Designing an antibody Fv against a cupin barrel protein

This site poses a problem of mixed chemistry. Its strands and loops place acidic and basic side chains beside aromatic rings and exposed backbone, so a binder must cover nonpolar surface without stranding polar groups. The target is a Cupin 2 conserved barrel domain-containing protein from Bacteria candidate phyla, possibly one domain of it. Every structure and outcome here is computed, and none is measured.

Target sequence: MPYKLTKNTDVPKADKFGISLAVYSDIGDCGFVIVETQTGHNQEFYDVASTYHYIVLEGNGSFFLDDEEVPVEKGDHVSILPNTRIYYQGKMKLVLITNPAWKAENEVETKPTVW

Starting Fv: VH: EVQLVQSGPELKKPGASVKVSCKASGYDFTKGAMNWVRQAPGQGLEWMGWIDVEDGEPTYADDFKGRFVFSLDTSVSTAYLQISSLKAEDTAVYYCERYGSNGNWGQGTLVTVSS VL: DIQVTQSPSSLSASVGDRVTITCITSTDTFGMLNWYQQKPGKVPKLLISGVSFLAPGVPSRFSGSGSGTDFTLTISSLQPEDVATYYCLQLSPESSTFGQGTKVEIK

Predicted structure:
């Protein structure tokens, strides 16, 4: 098939570290995730391999990237290179795209964060 | 391979001080947090607090505010726990633990405080 | 201050039994709940991070579940090497708290 439809109702959901994740299977080199949060990502982390792309679908908040605050609002896109420490705060709905696709062994957790 | 190697056991008298070291290897020590955990003989685990290695900012659990000091020497990838004015009830094994999902613990340092 | 209560304090079960340990917190954890195993005479070991995510090398008979303030560690088929004390930990930037522990023994 030259395309794949994945209905959101068929996507498993998981809660961790203050965020709710819907992780889509894909047919390409990227990972795709819908993120929802009332408060933010409660754990700082970095990825050793993937570039992280966030698009703000709803709400507003701030990303903290190597400790620099980057305010965001609906419609904004933030691209984050590998080995950059990440956490964020705010009530938001986000799309996350990881290129290459996320792998657990590439994520390094660094500290808990303030909500 | 990640390793946390702690200094050897200590036998001290009440009123003395002790400094426990925790030398890290196999990961970027400057990105992360270090937890400290106490276990008195025959007792459960007590979380003492943590230190943010990026900025050196310590956080202490309420029962450990005062005589307990966390510090770092990033030039040798080492975290320290100093306990002053030692009391008999400070007798315990003290662990360092790297924050994160990889579960890296030091081997523990027995501190014995005896008249 | 956050309160974390484990139950039971101890249990004795046969090899092959399903074992359930519960952890109740006084406030919502927002997914910041870990489980640790400490075998007799050994250093503690992370079993599960973030409620349900097995640490590297942990056997699949271990699982975690729960949400809000109520959490469960399950051993689907108890093995002799699972004799240990198990702890939950609620993580917080200001104050983390271990449960009091659950000692698991073989009959």
């Amino acid at each position: 098939m030259p395309y794949k439809l994945t209905k959101n109702t068929d996507v498993p959901k998981a809660d961790k570290f203050g965020i709710s994740l819907a992780v889509y299977s894909d047919i390409g080199d990227c990972g795709f995730v819908i993120v929802e949060t009332q408060t933010g990502h409660n754990q700082e982390f970095y990825d050793v391999a993937s570039t992280y792309h966030y698009i703000v679908l709803e709400g507003n908040g701030s990303f903290f990237l190597d400790d620099e605050e980057v305010p965001v609002e609906k419609g904004d896109h933030v691209s984050i290179l590998p080995n950059t420490r990440i956490y964020y705060q705010g009530k938001m709905k986000l799309v996350l795209i990881t290129n290459p696709a996320w792998k657990a062994e590439n994520e390094v957790e660094t500290k808990p964060t303030v909500w | 391979e990640v390793q946390l190697v702690q200094s050897g056991p200590e036998l001290k008298k009440p009123g003395a001080s002790v400094k426990v070291s925790c030398k890290a290897s196999g990961y970027d020590f400057t990105k992360g947090a270090m937890n400290w955990v106490r276990q008195a003989p025959g007792q459960g685990l007590e979380w003492m607090g943590w230190i943010d290695v990026e900025d050196g900012e310590p956080t202490y659990a309420d029962d450990f505010k005062g005589r307990f000091v966390f510090s770092l020497d990033t030039s040798v990838s080492t975290a320290y726990l100093q306990i002053s004015s030692l009391k008999a009830e400070d007798t315990a094994v003290y662990y360092c633990e790297r924050y994160g999902s990889n579960g890296n613990w030091g081997q523990g340092t027995l501190v014995t405080v005896s008249s | 201050d956050i309160q974390v209560t484990q139950s039971p304090s101890s249990l004795s079960a046969s090899v092959g039994d399903r074992v359930t340990i519960t952890c109740i917190t006084s406030t919502d954890t927002f997914g910041m709940l870990n489980w640790y195993q400490q075998k007799p005479g050994k250093v503690p070991k992370l079993l599960i991070s973030g409620v349900s995510f097995l640490a590297p090398g942990v056997p699949s008979r271990f699982s975690g579940s729960g949400s809000g303030t109520d959490f469960t560690l399950t051993i689907s088929s108890l093995q002799p090497e699972d004799v240990a004390t198990y702890y939950c930990l609620q993580l917080s930037p200001e104050s983390s708290t271990f449960g009091q522990g659950t000692k698991v023994e073989i009959k």

Numbering is sequential along each chain. Binder residues carry VH or VL, and all others belong to the target. Each mutant is made from and compared with the incumbent, the best design so far.

1. VH D52Q removes the charge from a CDR-H2 aspartate that forms a salt bridge with target K111. Predicted binding is essentially unchanged, and the starting design remains the incumbent. The glutamine only grazes K111, which suggests that the bridge contributes little net energy, as is common when water competes for both charges.

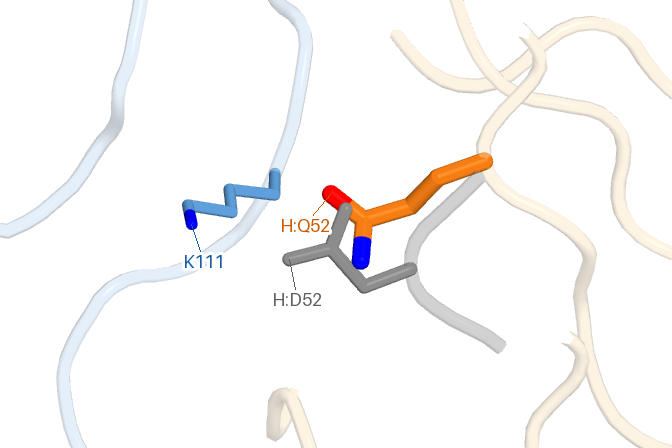
VH D52Q beside target K111, with the old side chain gray, the new one orange and target residues blue. Here and below, any dashes link polar atoms that lie close in one sampled model; some don't hold up in repeat predictions, and the text doesn't count them.

2. This mutant combines VH K31I, VH E54S and VL G50L. The lysine lies against Y46 and R85 and hydrogen-bonds to the N83 backbone, the glutamate pairs with R85, and the glycine skims D15, K16 and F17. The predicted effect is negative, so the incumbent stays. VH I31 keeps only R85, VH S54 loses touch with the target, and VL L50 meets F17. The new nonpolar contact may not repay the lost polar ones.

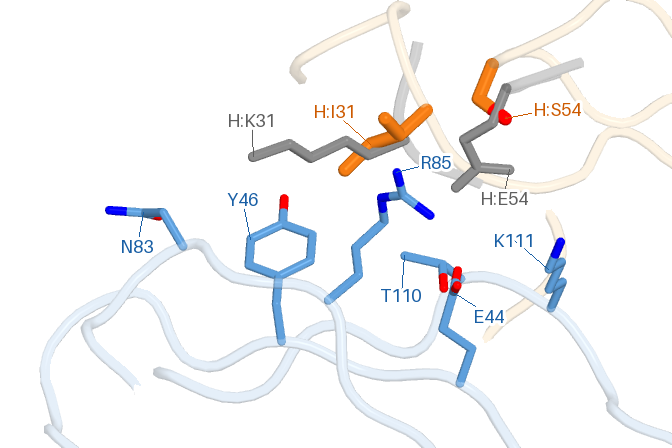
VH K31I and VH E54S near target Y46, N83 and R85.

3. Next come VH K31R, VL F30Q and VL P93I. The lysine contacts Y46, N83 and R85, the phenylalanine touches W115 and shares a backbone hydrogen bond with G18, and the proline rests on P112 through V114. Together they are predicted to strengthen binding, making this mutant the incumbent. VH R31 retains Y46 and N83, though it sits near the like charge of R85. VL Q30 bonds through its backbone to N42 and touches V114. VL I93 covers V114 and W115 and makes a backbone hydrogen bond with V114. A closer fit to the target's C-terminus is a plausible cause, but no single mutation can take the credit.

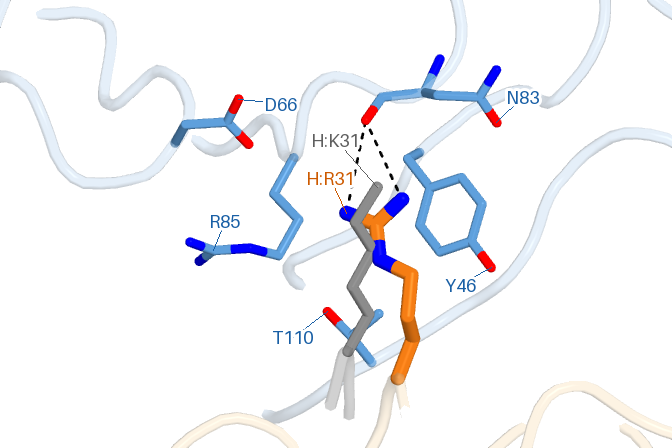
VH K31R near target Y46, D66, N83 and R85.

4. VL G31D, VL L91F and VL S92R replace a glycine just reaching F17 and G18, a leucine brushing V114, and a serine against V114 and W115. Predicted binding is reduced, and the mutations are dropped. VL F91 gains F17 and VL D31 barely meets it, while VL R92 keeps only V114. VL Q30 and VL M32 lose V114, and the backbone bond from VL I93 breaks. Added bulk may disturb the fit around the C-terminus.

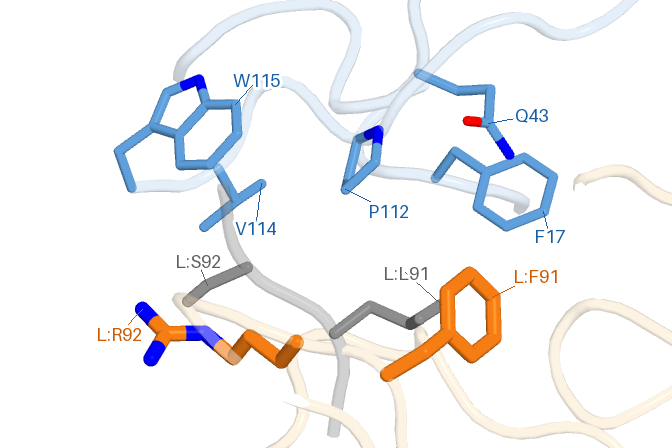
VL S92R and VL L91F near target F17, V114 and W115.

5. VH D52L removes the K111 salt bridge, VL M32F replaces a methionine nestled among F17, N42, P112 and V114, and VL S92Q alters the serine beside V114 and W115. The predicted effect is strongly negative, and the incumbent holds. VH L52 hardly reaches K111, VL F32 trades V114 for Q43, and VL Q92 has no stable contact. VL I93 loses W115 and its backbone bond. Since the salt bridge seemed dispensable in mutant 1, the rigid ring or the loosened C-terminal contacts are likelier causes.

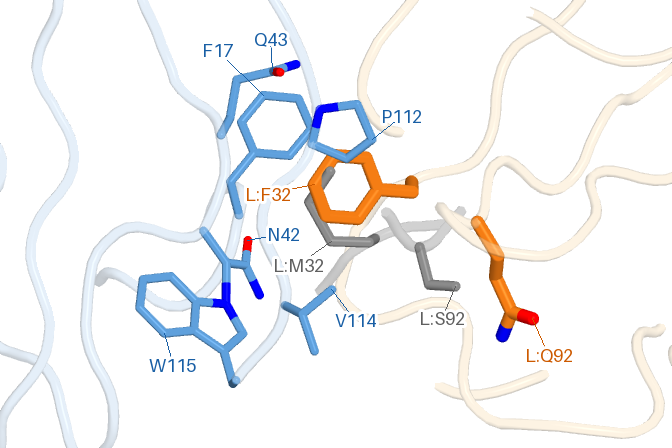
VL M32F and VL S92Q near target F17, N42, P112 and V114.

6. VH R31M, VH E54W and VL M32V change the arginine at Y46 and N83, the glutamate paired with R85, and the methionine between F17 and P112. The set is predicted to weaken binding and is discarded. VH M31 touches Y46 and R85 without the N83 hydrogen bond, VH W54 lies on R85 and T110 without a salt bridge, and VL V32 falls short of P112. Again, nonpolar contact may be a poor exchange for polar bonds here.

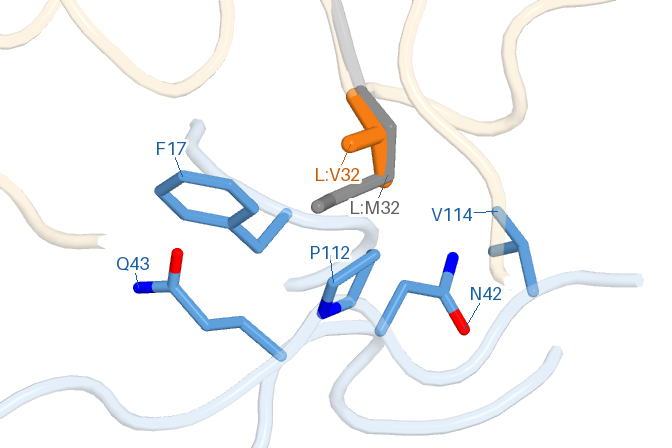
VL M32V near target F17, N42, P112 and V114.

7. VH A33L enlarges an alanine grazing T110, VH D55T changes a residue with no stable target contact, and VL I93P removes the isoleucine on V114 and W115. Predicted binding is about the same, leaving the incumbent in place. VH L33 reaches K111, and VH N102 gains hydrogen bonds to the A104 and E107 backbone. VH T55 stays clear. VL P93 spans P112 through W115 but, lacking an amide hydrogen, loses the backbone bond to V114. Gains and losses may cancel.

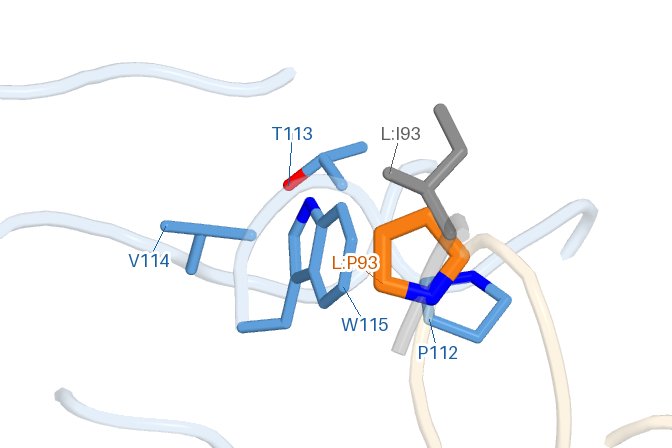
VL I93P beside target P112, T113, V114 and W115.

8. VH R31M, VL M32R and VL F53D replace residues that touch, respectively, Y46 and N83, the F17 and P112 region, and A14 and K16. The predicted effect is negative, and none is kept. The binder shifts on the target. VL R32 bonds to the N42 and T113 backbone, and VL D53 pairs with K16. However, VH M31 loses the N83 hydrogen bond, and VL S92 leaves V114 and W115. The new polar bonds apparently fail to cover those losses and the cost of shedding water.

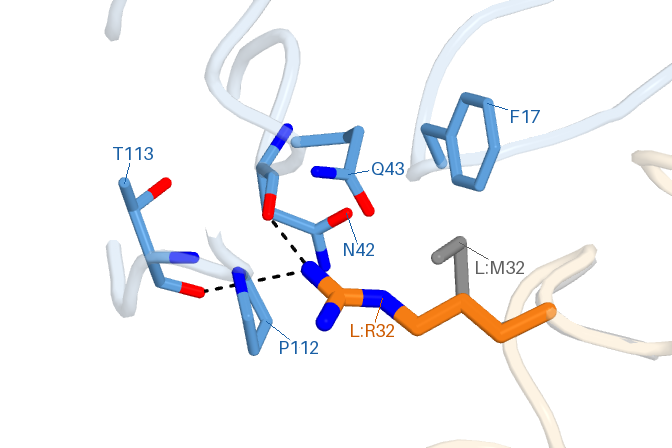
VL M32R near target F17, N42 and T113, with the old binder laid onto the new pose.

9. VH R31L, VH W50D and VL G31L alter the arginine at Y46 and N83, a tryptophan against K111, and the glycine near F17 and G18. Predicted binding is sharply reduced, so the incumbent stands. The modelled placement is too uncertain for new contacts to be read. Losing a large aromatic surface or crowding the glycine's position could each be responsible.

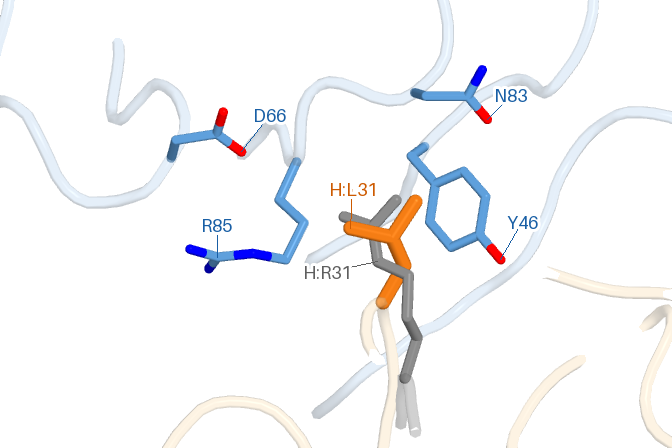
VH R31L with target Y46, D66, N83 and R85.

10. VH G100K puts a positive charge in CDR-H3, where glycine lightly touches E109. This is predicted to weaken binding and is not retained. The lysine only skirts E107 and E109, forming no salt bridge. The contacts explain little, though the loop may need glycine's backbone freedom.

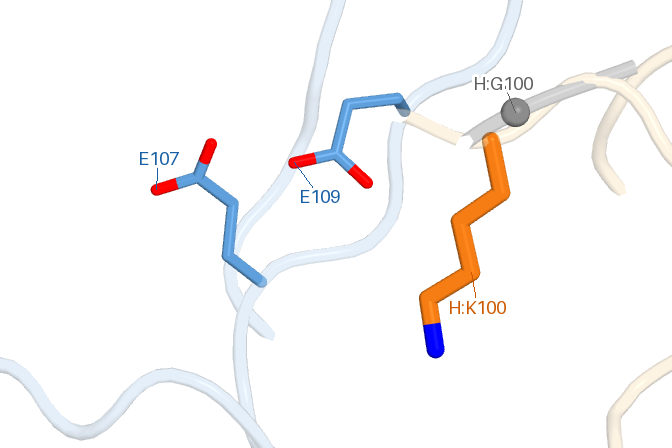
VH G100K near target E107 and E109.

11. VH A33L now appears alone, replacing the alanine that grazes T110. Predicted binding is improved, and the mutant becomes the incumbent. Leucine lies against K111, VH W50 moves from K111 to P112, and VH N102 bonds to the A104 and E107 backbone, although VH E54 loses its R85 salt bridge. Leucine probably suits the hydrocarbon stem of the lysine. By inference, its companions in mutant 7 offset the benefit.

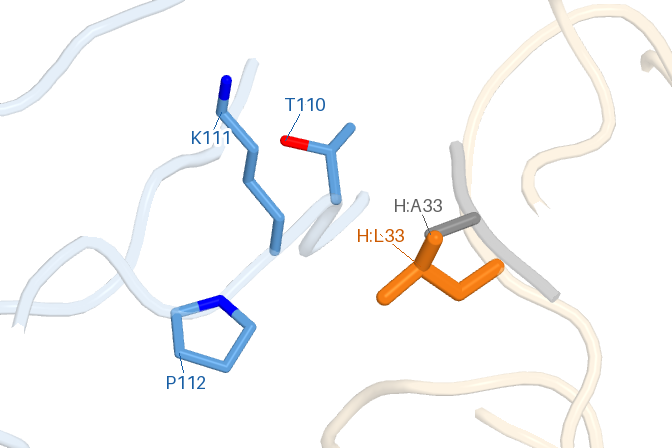
VH A33L beside target T110, K111 and P112.

12. VH N102L, VL Q30L and VL S92Q replace the asparagine bonded to A104 and E107, a glutamine contacting N42, V114 and the W115 backbone, and the serine on W115. The predicted effect is neutral, and the incumbent stays. VH L102 touches E105, VL L30 keeps N42 and V114, and VL Q92 meets V114. VL L91 and VL I93 gain P112, so added packing may balance the lost hydrogen bonds.

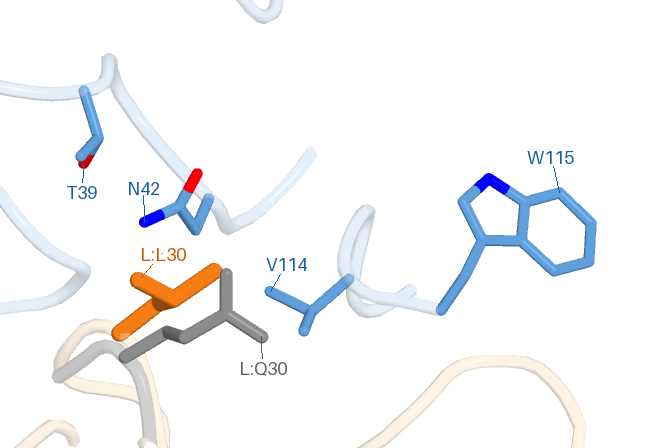
VL Q30L near target N42, V114 and W115.

13. VL Q30L returns with VL I93R and VL S96F. The glutamine bonds to the W115 backbone, the isoleucine touches T113 and W115 and bonds to V114, and the serine has no lasting contact. Predicted binding is reduced, and the set is dropped. VL L30 loses the W115 bond, VL R93 bonds to W115 in place of V114, and VL F96 reaches P112. VH W50 loses P112, perhaps displaced by the new ring, and VH N102 loses its hydrogen bonds.

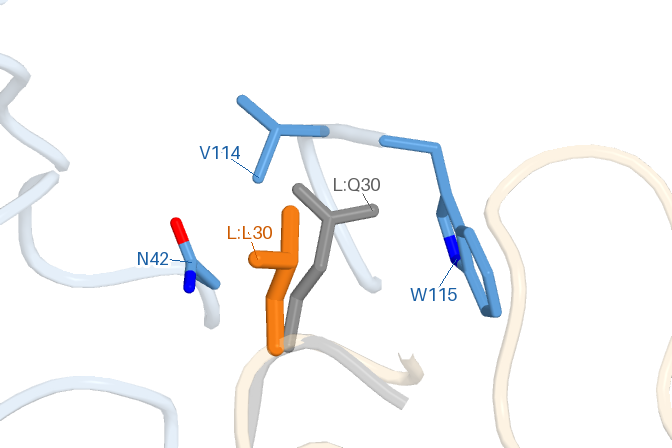
VL Q30L with target N42, V114 and W115.

14. VL M32L changes only the methionine against F17, N42, Q43 and P112. The predicted effect is negative, so methionine stays. Leucine exchanges Q43 for V114, while VH N102 loses its hydrogen bonds and VL Q30 its bond to W115. A flexible, unbranched chain may fit here best, consistent with the setbacks in mutants carrying phenylalanine, valine or arginine.

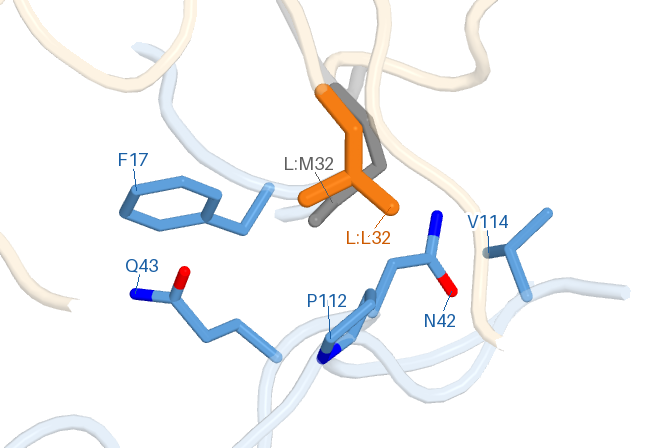
VL M32L among target F17, N42, Q43, P112 and V114.

15. VH V53T adds a hydroxyl at a position without stable target contact. Predicted binding is effectively unchanged, as is the incumbent. Threonine also stays off the target, and its similar shape probably makes the exchange harmless.

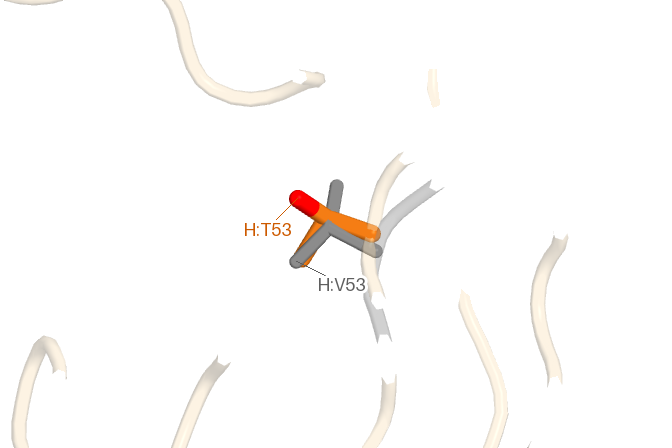
VH V53T, with no target residue close enough to be drawn.

16. VL G50H adds a ring to a glycine whose backbone hydrogen-bonds with that of F17. It is predicted to weaken binding and is set aside. Histidine touches F17 and bonds to Q43, but the backbone bond disappears, VL M32 loses F17, and VH N102 loses its bonds. A bulky side chain may obstruct close approach, which would also fit the leucine in mutant 2.

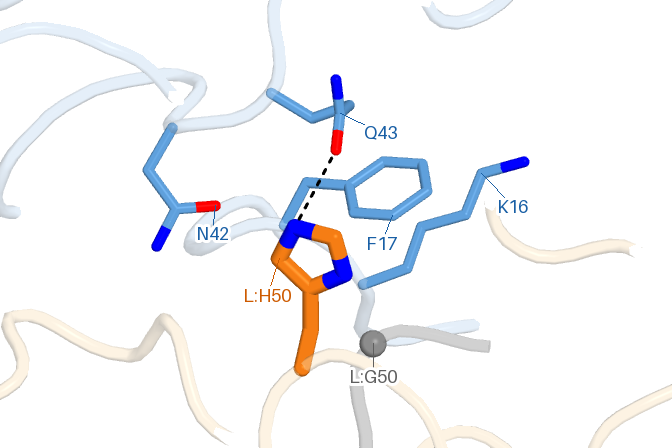
VL G50H near target K16, F17, N42 and Q43.

17. VL L91W enlarges a leucine that just reaches P112. Predicted binding stays level, and the incumbent is retained. Tryptophan rests on P112, VH L33 gains a backbone bond with T110, and VH E54 regains its R85 salt bridge, while VH N102 loses its bonds. This looks like an even trade.

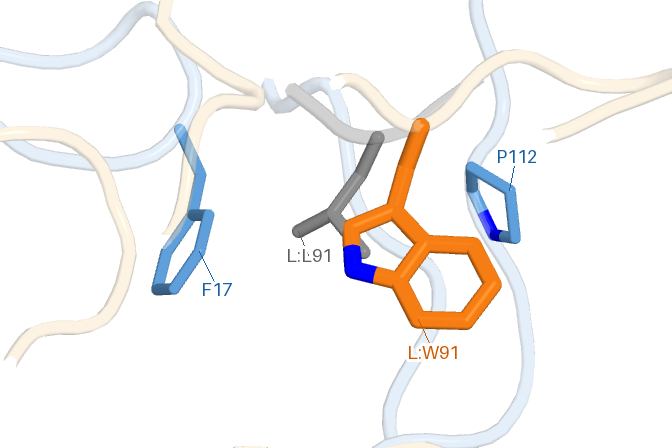
VL L91W near target F17 and P112.

18. VL S95G removes a CDR-L3 side chain with no lasting target contact. The predicted effect is positive, and the mutant becomes the incumbent. Glycine makes no stable contact either, so the interface does not explain the gain. It may ease the loop's backbone geometry.

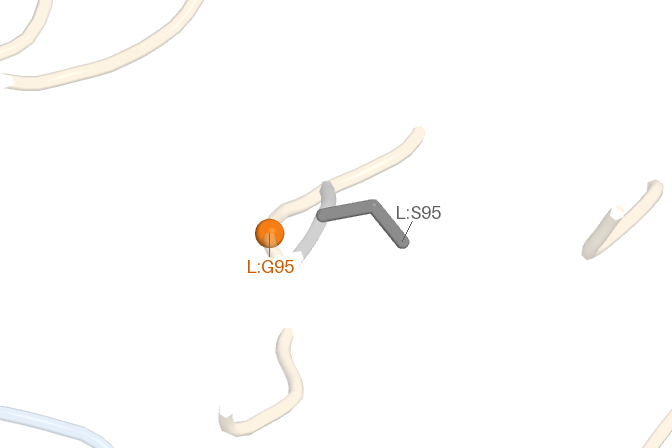
VL S95G, with no target residue near enough to be drawn.

Mutant 18 is the best design overall. It carries VH K31R, VH A33L, VL F30Q, VL P93I and VL S95G. Its interface is modelled with confidence, and its predicted binding is greatly improved over the start.

Final Fv: VH: EVQLVQSGPELKKPGASVKVSCKASGYDFTRGLMNWVRQAPGQGLEWMGWIDVEDGEPTYADDFKGRFVFSLDTSVSTAYLQISSLKAEDTAVYYCERYGSNGNWGQGTLVTVSS VL: DIQVTQSPSSLSASVGDRVTITCITSTDTQGMLNWYQQKPGKVPKLLISGVSFLAPGVPSRFSGSGSGTDFTLTISSLQPEDVATYYCLQLSIEGSTFGQGTKVEIK

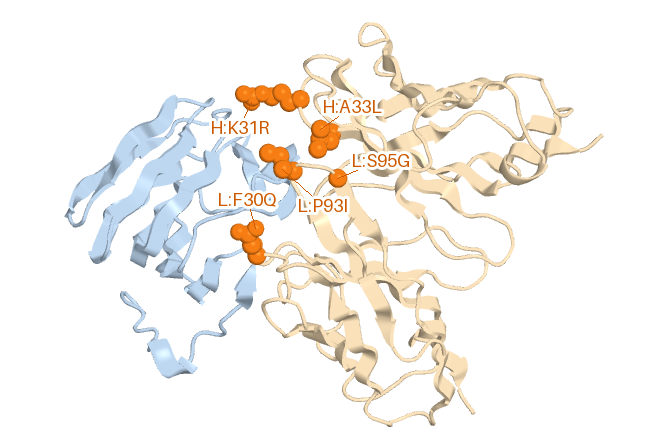
The final complex, with the target pale blue, the binder pale orange and side chains that differ from the start as orange spheres.

The predictions favor a binder that follows the target from E109 to W115. They favor leucine at VH 33 against T110 and K111, with the tryptophan at VH 50 on P112. VH Y99 lies along this stretch and bonds to Q43, and VH S101 bonds to E109, though neither is tested by mutation. At V114 and W115, the favored arrangement has glutamine at VL 30 and isoleucine at VL 93, combining nonpolar contact with bonds to the target backbone. Around F17, the models prefer flexible methionine at VL 32 and glycine at VL 50. At Y46 and N83, they favor a long hydrogen-bond donor at VH 31, where the final arginine also pairs with D66. Glycine is preferred at VH 100 and VL 95.

The predictions argue against bulk at VL 50, branching at VL 32 and lysine at VH 100. Nonpolar residues at VH 31 and larger residues at VL 31 also fare poorly, though only alongside other mutations. Extra contacts or complementary charges alone do not reliably improve predicted binding, so check what each new side chain displaces.